Client: A loop methionine stands out at this site on a bacterial DUF1579 domain-containing protein, with several side chains of my 65-residue minibinder gathered around it.

The target sequence is: MTKNENTSSMHMSRPQPDPALSRLEKLVGTWELKGRTLNSKEDNISGWSTFEWLPGEFFLQIRGEITFKGVRSQSVEIISYDPTSQAFPSNVYSDMSGNVLPYEWDVQGNIVTHWTKGAKYTGTLSEDGNTLDGGWRPDEGAEVTDGAAYDATMTRVQDRK

The starting binder is: GDLTEEQLALFYRVLRRLNELDPHGIPPMEIFDLIAVVQATPGLDEEAAVREFARRYRARRRARQ

A model of the two together, with the target as the first chain:
């Protein structure tokens, strides 16, 4: 909507986020997570996450909680866009360490990936956008114990109060 | 299954030691591997868990470099 094309656009325009960030829009909202390590016949992973644009919409915040086999962890993650690499780097701030931990994201169609050193998540959004089915796997050649890899389903929830 | 109370106590003792031994801390995804190491450690042996986790962590770093 243009209020005054010749004058207003010169004075009051705010910087706008890179259009590539719109690829993340389908993740916005609140999700419940349920899952299991590959060596389990029952769910042993649960949690929640809320994906929300920060003011200005240059950054997508993920605040969440995950419980892994009885170990509860809370974190915040901030995703940005790097036009040089055309990637979505992110930083994770966890209640388990004072270190800032780097991750990276990509979203191509309904395929959602994000990774850090040693492991990668791959998930597929349902056609209606309400279910994300995926899992975390160690990188090829990495040594892990049984049960480190896991599958999880995130289900969008309506209106959290 | 979930960690028992005793395994959970071991988990936090080992995590604290690992954070003290590595000034850069333990990456979040490696925390899940620590859970598996704790569950696989006979006798709740803290030293064995620290050594095994550290061995796996170093091996993963070499494979990535």
């Amino acid at each position: 909507m243009t209020k005054n094309e010749n004058t207003s656009s010169m004075h009051m325009s705010r910087p706008q986020p890179d259009p590539a960030l719109s690829r993340l829009e389908k993740l916005v909202g609140t999700w419940e997570l349920k899952g299991r390590t590959l060596n389990s016949k029952e769910d042993n992973i649960s949690g929640w996450s809320t994906f929300e644009w920060l003011p200005g919409e240059f950054f997508l915040q993920i605040r969440g909680e995950i419980t892994f086999k009885g170990v509860r962890s809370q974190s915040v993650e901030i995703i940005s866009y790097d036009p040089t690499s055309q990637a979505f780097p992110s930083n994770v701030y966890s209640d388990m360490s004072g270190n800032v931990l780097p991750y990276e994201w990509d979203v191509q169609g309904n395929i959602v990936t994000h990774w850090t050193k040693g492991a990668k998540y791959t998930g597929t959004l349902s056609e209606d956008g309400n279910t994300l089915d995926g899992g975390w796997r160690p990188d090829e050649g990495a040594e892990v114990t049984d049960g480190a890899a896991y599958d999880a389903t995130m289900t969008r929830v309506q209106d959290r109060k | 299954g979930d960690l028992t109370e005793e395994q959970l106590a071991l988990f936090y003792r080992v995590l604290r030691r690992l954070n003290e031994l590595d000034p850069h801390g333990i990456p979040p995804m490696e925390i899940f591997d620590l859970i598996a190491v704790v569950q696989a450690t006979p006798g709740l042996d803290e030293e064995a868990a620290v050594r095994e986790f550290a061995r796996r962590y170093r091996a993963r770093r070499r494979a990535r470099q």

How do they meet?

Consultant: That methionine is the target's M96. The binder's Y12, L15 and I31 surround it, and its N19 hydrogen-bonds to the methionine's backbone. Binder helix 2 lays M29, F32 and I35 across a target surface that includes F68, W136 and Y150, while the binder's opening loop follows target residues K69 to V71. All structures and outcomes here are computed predictions, not measured results.

Client: What does F11W do in the binder's first helix?

Consultant: It ranks about level with the start, which remains the running best. Tryptophan keeps phenylalanine's contact with target V71 and adds M96, but binder L3 loses its hold on target K69 and V71, possibly cancelling the gain.

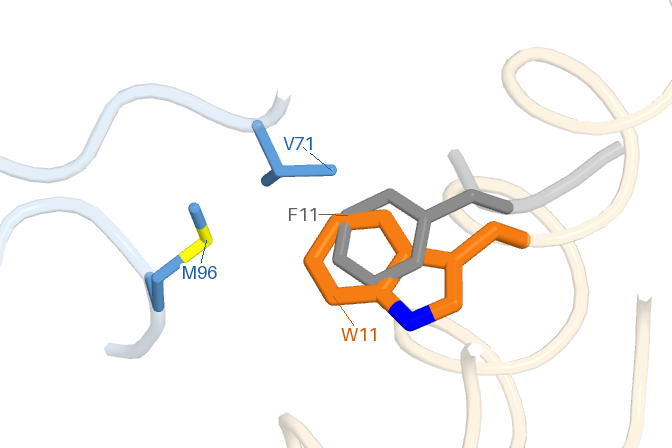
F11W beside target V71 and M96, with the old side chain gray, the new one orange and target residues blue. Here and below, any dashes link polar atoms that lie close in one sampled model; only those that persist from model to model count as bonds in the text.

Client: And N19T?

Consultant: The edit is predicted to be tolerated, but is not kept. Threonine gives up the hydrogen bond to target M96 and rests against neighboring S97 instead, apparently an even trade.

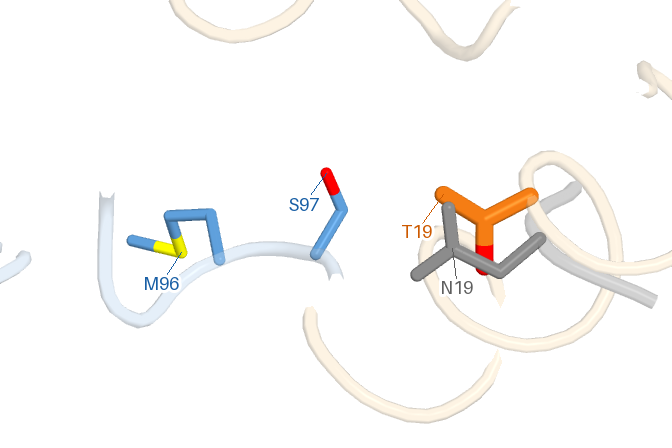
N19T with target M96 and S97.

Client: What about P28Q, in helix 2?

Consultant: It ranks far better and becomes the running best. Proline lies against target L101, whereas glutamine reaches I66 and hydrogen-bonds to S73. A longer side chain with a polar tip seems to suit these strands. The binder's P27 and M29 gain contacts too.

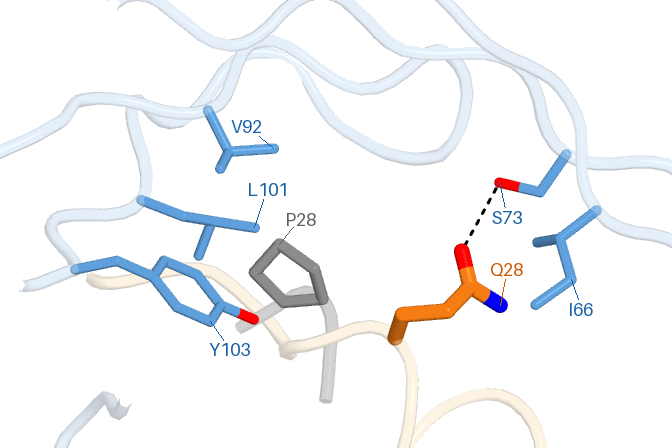
P28Q among target I66, S73, V92, L101 and Y103.

Client: What happens on reversing a charge with D33K?

Consultant: The ranking hardly moves, so aspartate stays. Its hydrogen bond to target T145 and contacts with G147 and A148 give way to lysine simply leaning on T145. This loop seems to have little preference for either charge.

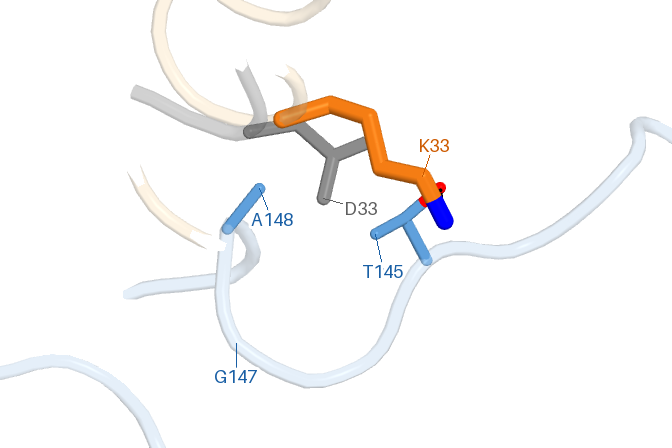
D33K near target T145, G147 and A148.

Client: How do N19R and H24E fare together?

Consultant: They rank far worse and are dropped. Arginine loses asparagine's hold on target M96 and S97, and binder Q28 leaves target I66. A new backbone hydrogen bond from binder E24 to target N99 evidently cannot compensate. Neither edit can be blamed alone.

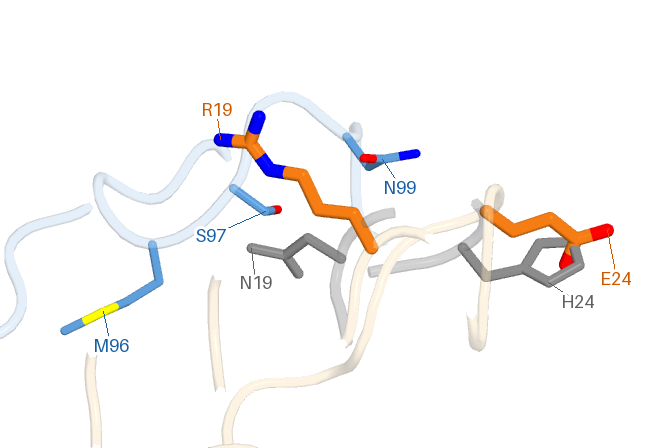
N19R and H24E with target M96, S97 and N99.

Client: What of L15Q, G25L and I35M?

Consultant: This trial is predicted to be severely damaging and is set aside. In the running best, L15 covers target M96, I35 meets target F68, K69 and V71, and G25 is peripheral. The variant cannot be placed reliably on the target, so disrupted hydrophobic packing is only a guess.

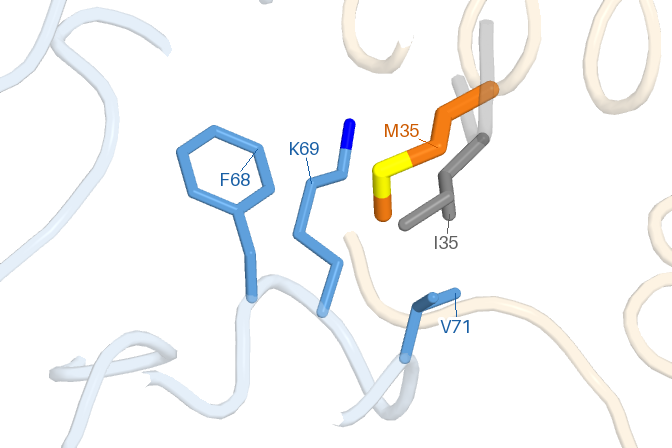
I35M beside target F68, K69 and V71.

Client: And Y12L with A36N?

Consultant: The pair is predicted to be advantageous, giving a new running best. Alanine only grazes target G147, but asparagine hydrogen-bonds to that backbone and to K69 while lying against F68. Binder position 12 goes from marginal contact to nothing lasting. An amide bridging two target loops is the likelier cause, though no trial isolates it.

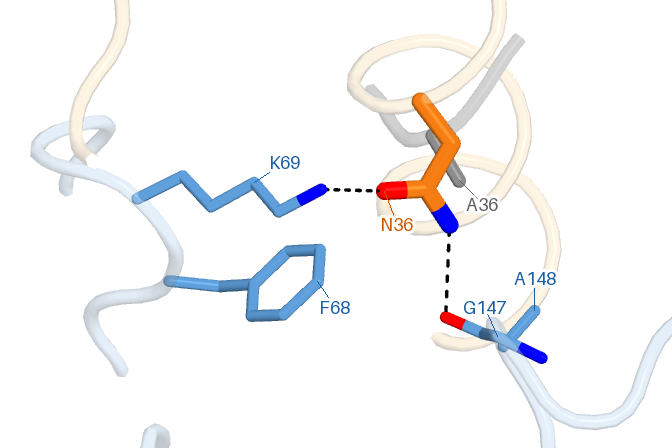
A36N among target F68, K69, G147 and A148.

Client: Does L18A change anything?

Consultant: It ranks about the same and is not adopted here. Neither side chain engages the target from this helix 1 position, and the contacts lost elsewhere carry no evident cost.

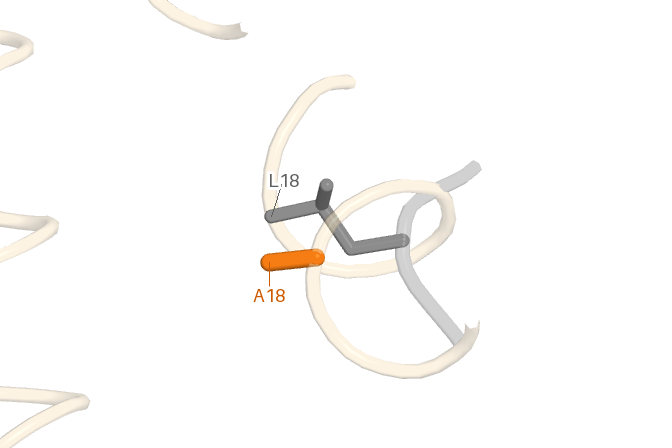
L18A, with no target residue near enough to draw.

Client: How about N19I and Q39E?

Consultant: They rank worse, leaving the running best unchanged. Glutamate turns a hydrogen bond with target K69 into a salt bridge. Isoleucine still touches target S97, but its side chain cannot make asparagine's hydrogen bonds to S97 and M96. That loss may matter, although threonine's earlier showing suggests the M96 bond is not always needed.

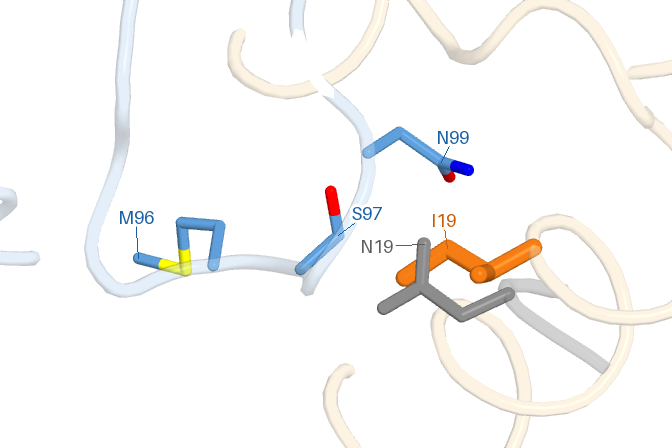
N19I with target M96, S97 and N99.

Client: What do D2L and L8V do?

Consultant: Together they rank far worse and are discarded. Leucine stays against target K69 but loses aspartate's contact and hydrogen bond with G70, and binder L3 slips off target V71. Position 8 only skims V71 either way, so a loosened opening loop is a plausible cause.

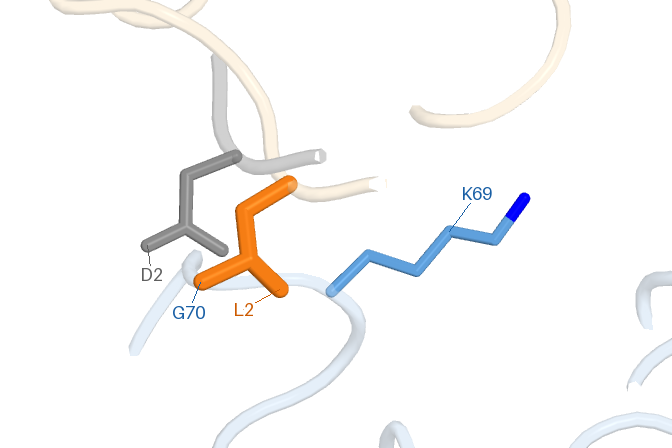
D2L beside target K69 and G70.

Client: And L3Y, I26L and A59Q?

Consultant: The combination is predicted to be damaging and is not retained. Tyrosine still meets target V71, but the backbone hydrogen bond to K69 disappears, as does binder D2's bond to target G70. The other edited residues make only glancing contact. Perhaps the bulky ring displaces the loop.

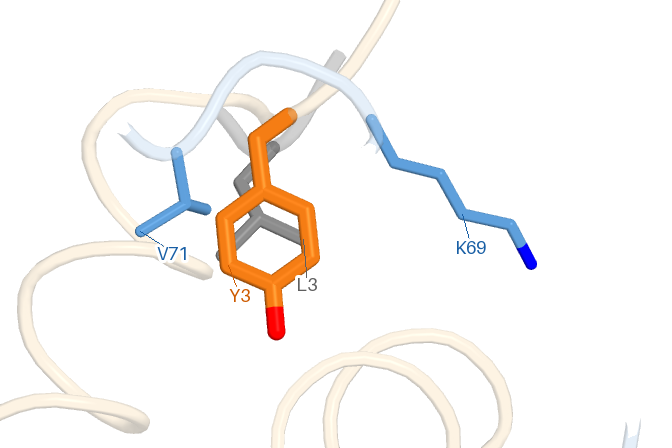
L3Y with target K69 and V71.

Client: What about G1Q, at the binder's tip?

Consultant: It is predicted to be neutral, so glycine stays. Either residue merely brushes target K69, and the other contacts hold.

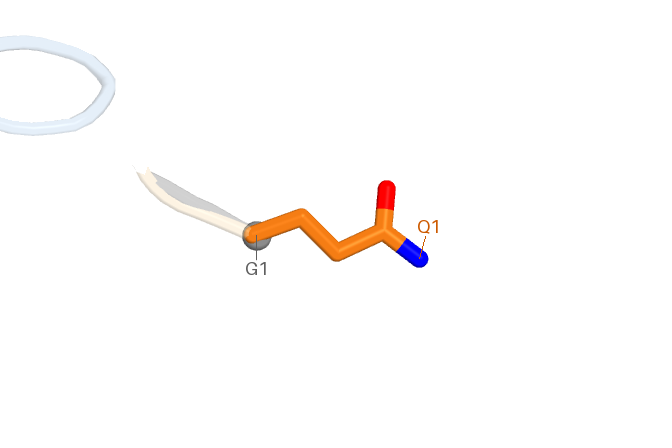
G1Q, with no target residue close enough to show.

Client: How does I31V with R55L compare?

Consultant: It ranks worse and is left behind. The shorter valine loses isoleucine's contact with target M96, and binder F11 and N19 also let go of that methionine. In helix 3, R55L removes only a faint contact with target E143. Thinner packing around M96 may be responsible, but the edits are not separated.

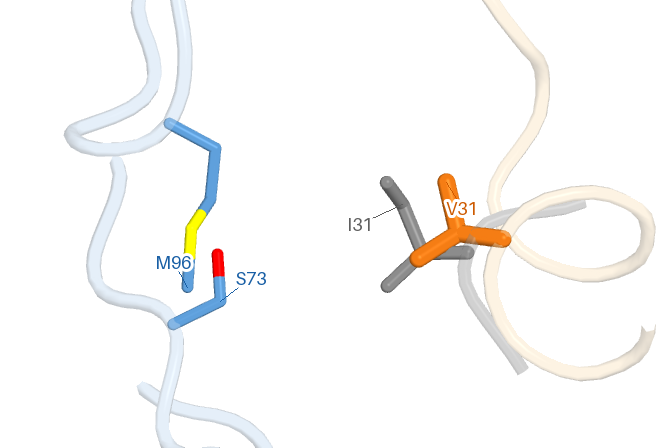
I31V near target S73 and M96.

Client: And Q28L with A63Q?

Consultant: This pair ranks worse, so neither is kept. Leucine cannot hydrogen-bond to target S73 and also leaves I66, only skirting M96, L101 and Y103. Binder position 63 swaps light contacts at the edge. The result fits a preference for glutamine's polar tip despite the hydrophobic surroundings.

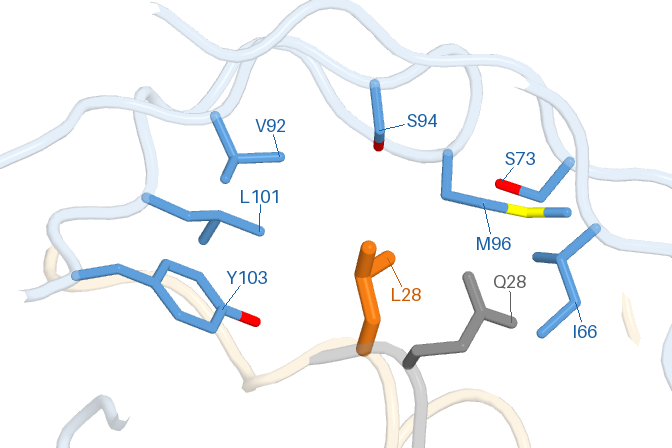
Q28L among target I66, S73, M96, L101 and Y103.

Client: What comes of L18A, D22F and R64A?

Consultant: The trial ranks better, and all three edits enter the running best. Binder A64 settles against target D139, where arginine has no lasting partner, and binder R61 and A63 gain contacts with target K117 and A142, respectively. Position 22 still just grazes target N99, and L18A alone is neutral. Helix 3 may sit closer, though the credit cannot be assigned to one edit.

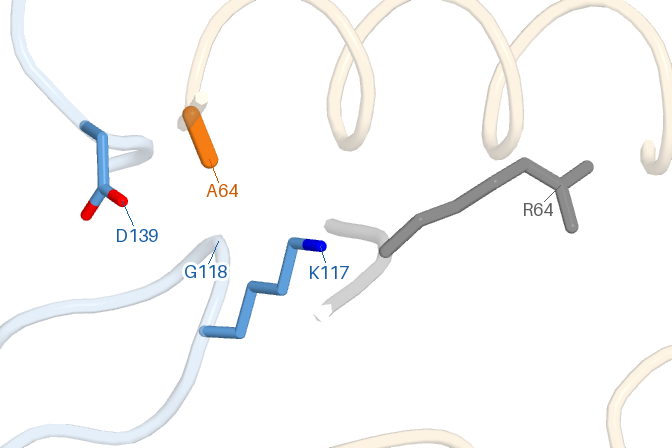
R64A near target K117, G118 and D139, with the old binder overlaid on the new pose.

Client: How about D2S, F22L and H24F?

Consultant: They are predicted to be strongly damaging and go no further. Serine loses aspartate's hydrogen bond to target G70, and binder L3 loses its backbone bond to target K69. Positions 22 and 24 remain marginal. As with D2L, suspicion falls on the opening loop, without proof.

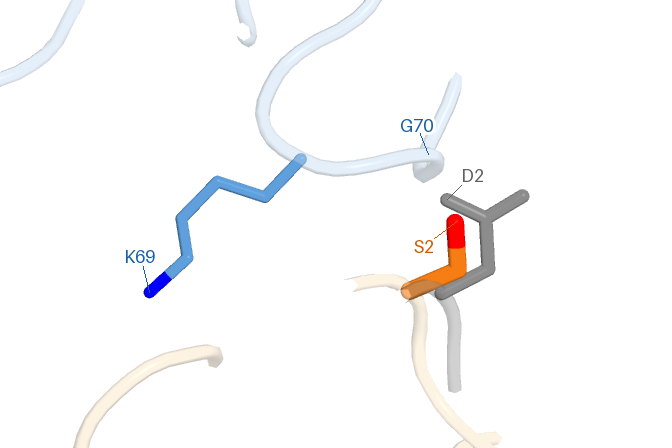
D2S beside target K69 and G70.

Client: What about F11V, D33H and N36E?

Consultant: That variant ranks far worse, and the running best stands. Valine loses phenylalanine's contacts with target V71 and M96, while position 33 shifts from target A148 to D146. Glutamate keeps target F68 but trades the bonds to K69 and G147 for one to target N39. Both the lost packing and the broken bridge could contribute.

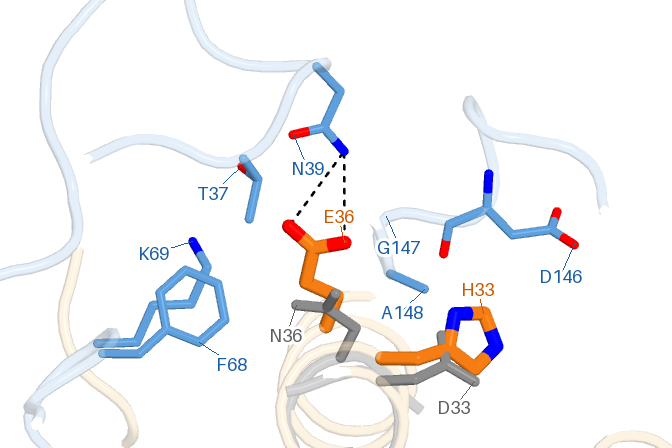
N36E and D33H with target N39, F68, K69, D146, G147 and A148.

Client: And I35V by itself?

Consultant: It is predicted to be tolerated, without displacing isoleucine. Valine reaches the same target residues, F68, K69 and V71, so a smaller branched side chain appears sufficient.

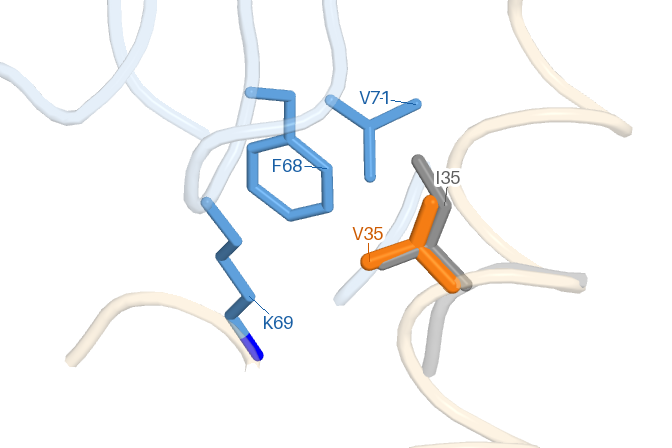
I35V against target F68, K69 and V71.

Client: What do F32M and Q39E do?

Consultant: They rank level with the running best and are not carried forward. Methionine keeps phenylalanine's contacts with target I45, F68, A148 and Y150 but misses I66, suggesting that a ring is optional. Glutamate again forms a salt bridge with target K69, with no net gain for the pair.

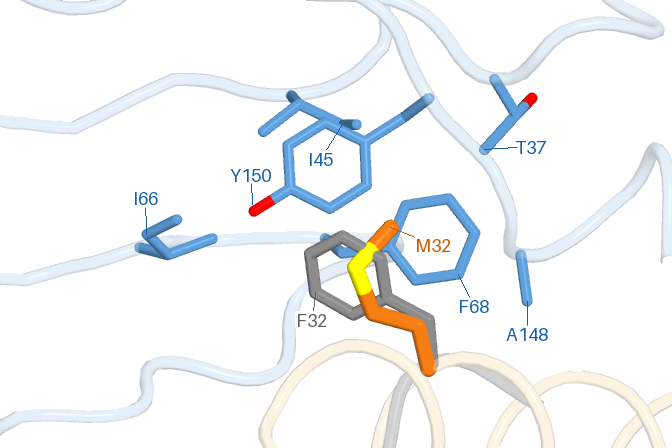
F32M among target I45, I66, F68, A148 and Y150.

Client: Which design comes out on top?

Consultant: The one carrying Y12L, L18A, D22F, P28Q, A36N and R64A. It ranks far better than the start, and its interface is modelled with confidence.

Its sequence is: GDLTEEQLALFLRVLRRANELFPHGIPQMEIFDLINVVQATPGLDEEAAVREFARRYRARRRAAQ

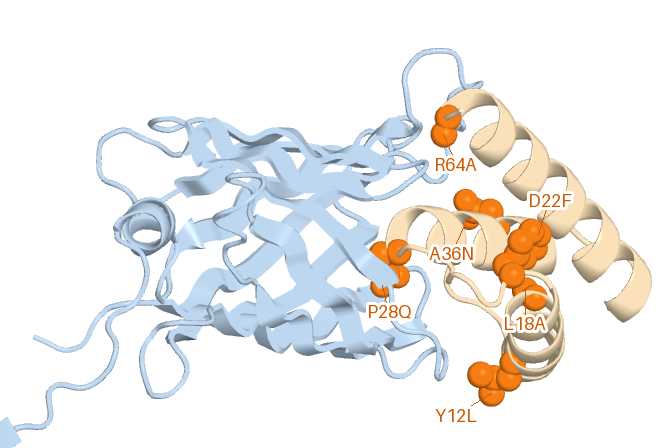
The final complex, with the target pale blue, the binder pale orange and side chains that differ from the start as orange spheres.

Client: So what does this target want from a binder?

Consultant: The predictions favor a hydrophobic face on helix 2 with well-placed amides. Binder Q28, bonding to target S73, has the clearest support, while N36, bridging target K69 and G147, is supported as part of a pair. Binder M29, never varied, lies against target W136. Positions 32 and 35 cover target F68 with nonpolar side chains, and methionine and valine, respectively, appear acceptable there.

Around target M96, the predictions favor substantial hydrophobic residues at binder positions 11, 15 and 31, and a small polar one at 19. They also favor binder D2 and L3 holding the target's backbone at K69 and G70, and possibly a small residue at binder position 64.

They disfavor variants that disturb that opening loop, replace the amides at 28 or 36, or reduce hydrophobic cover near the target's methionine, though these warnings all come from combined edits. An added salt bridge to target K69 is no guarantee of stronger predicted binding.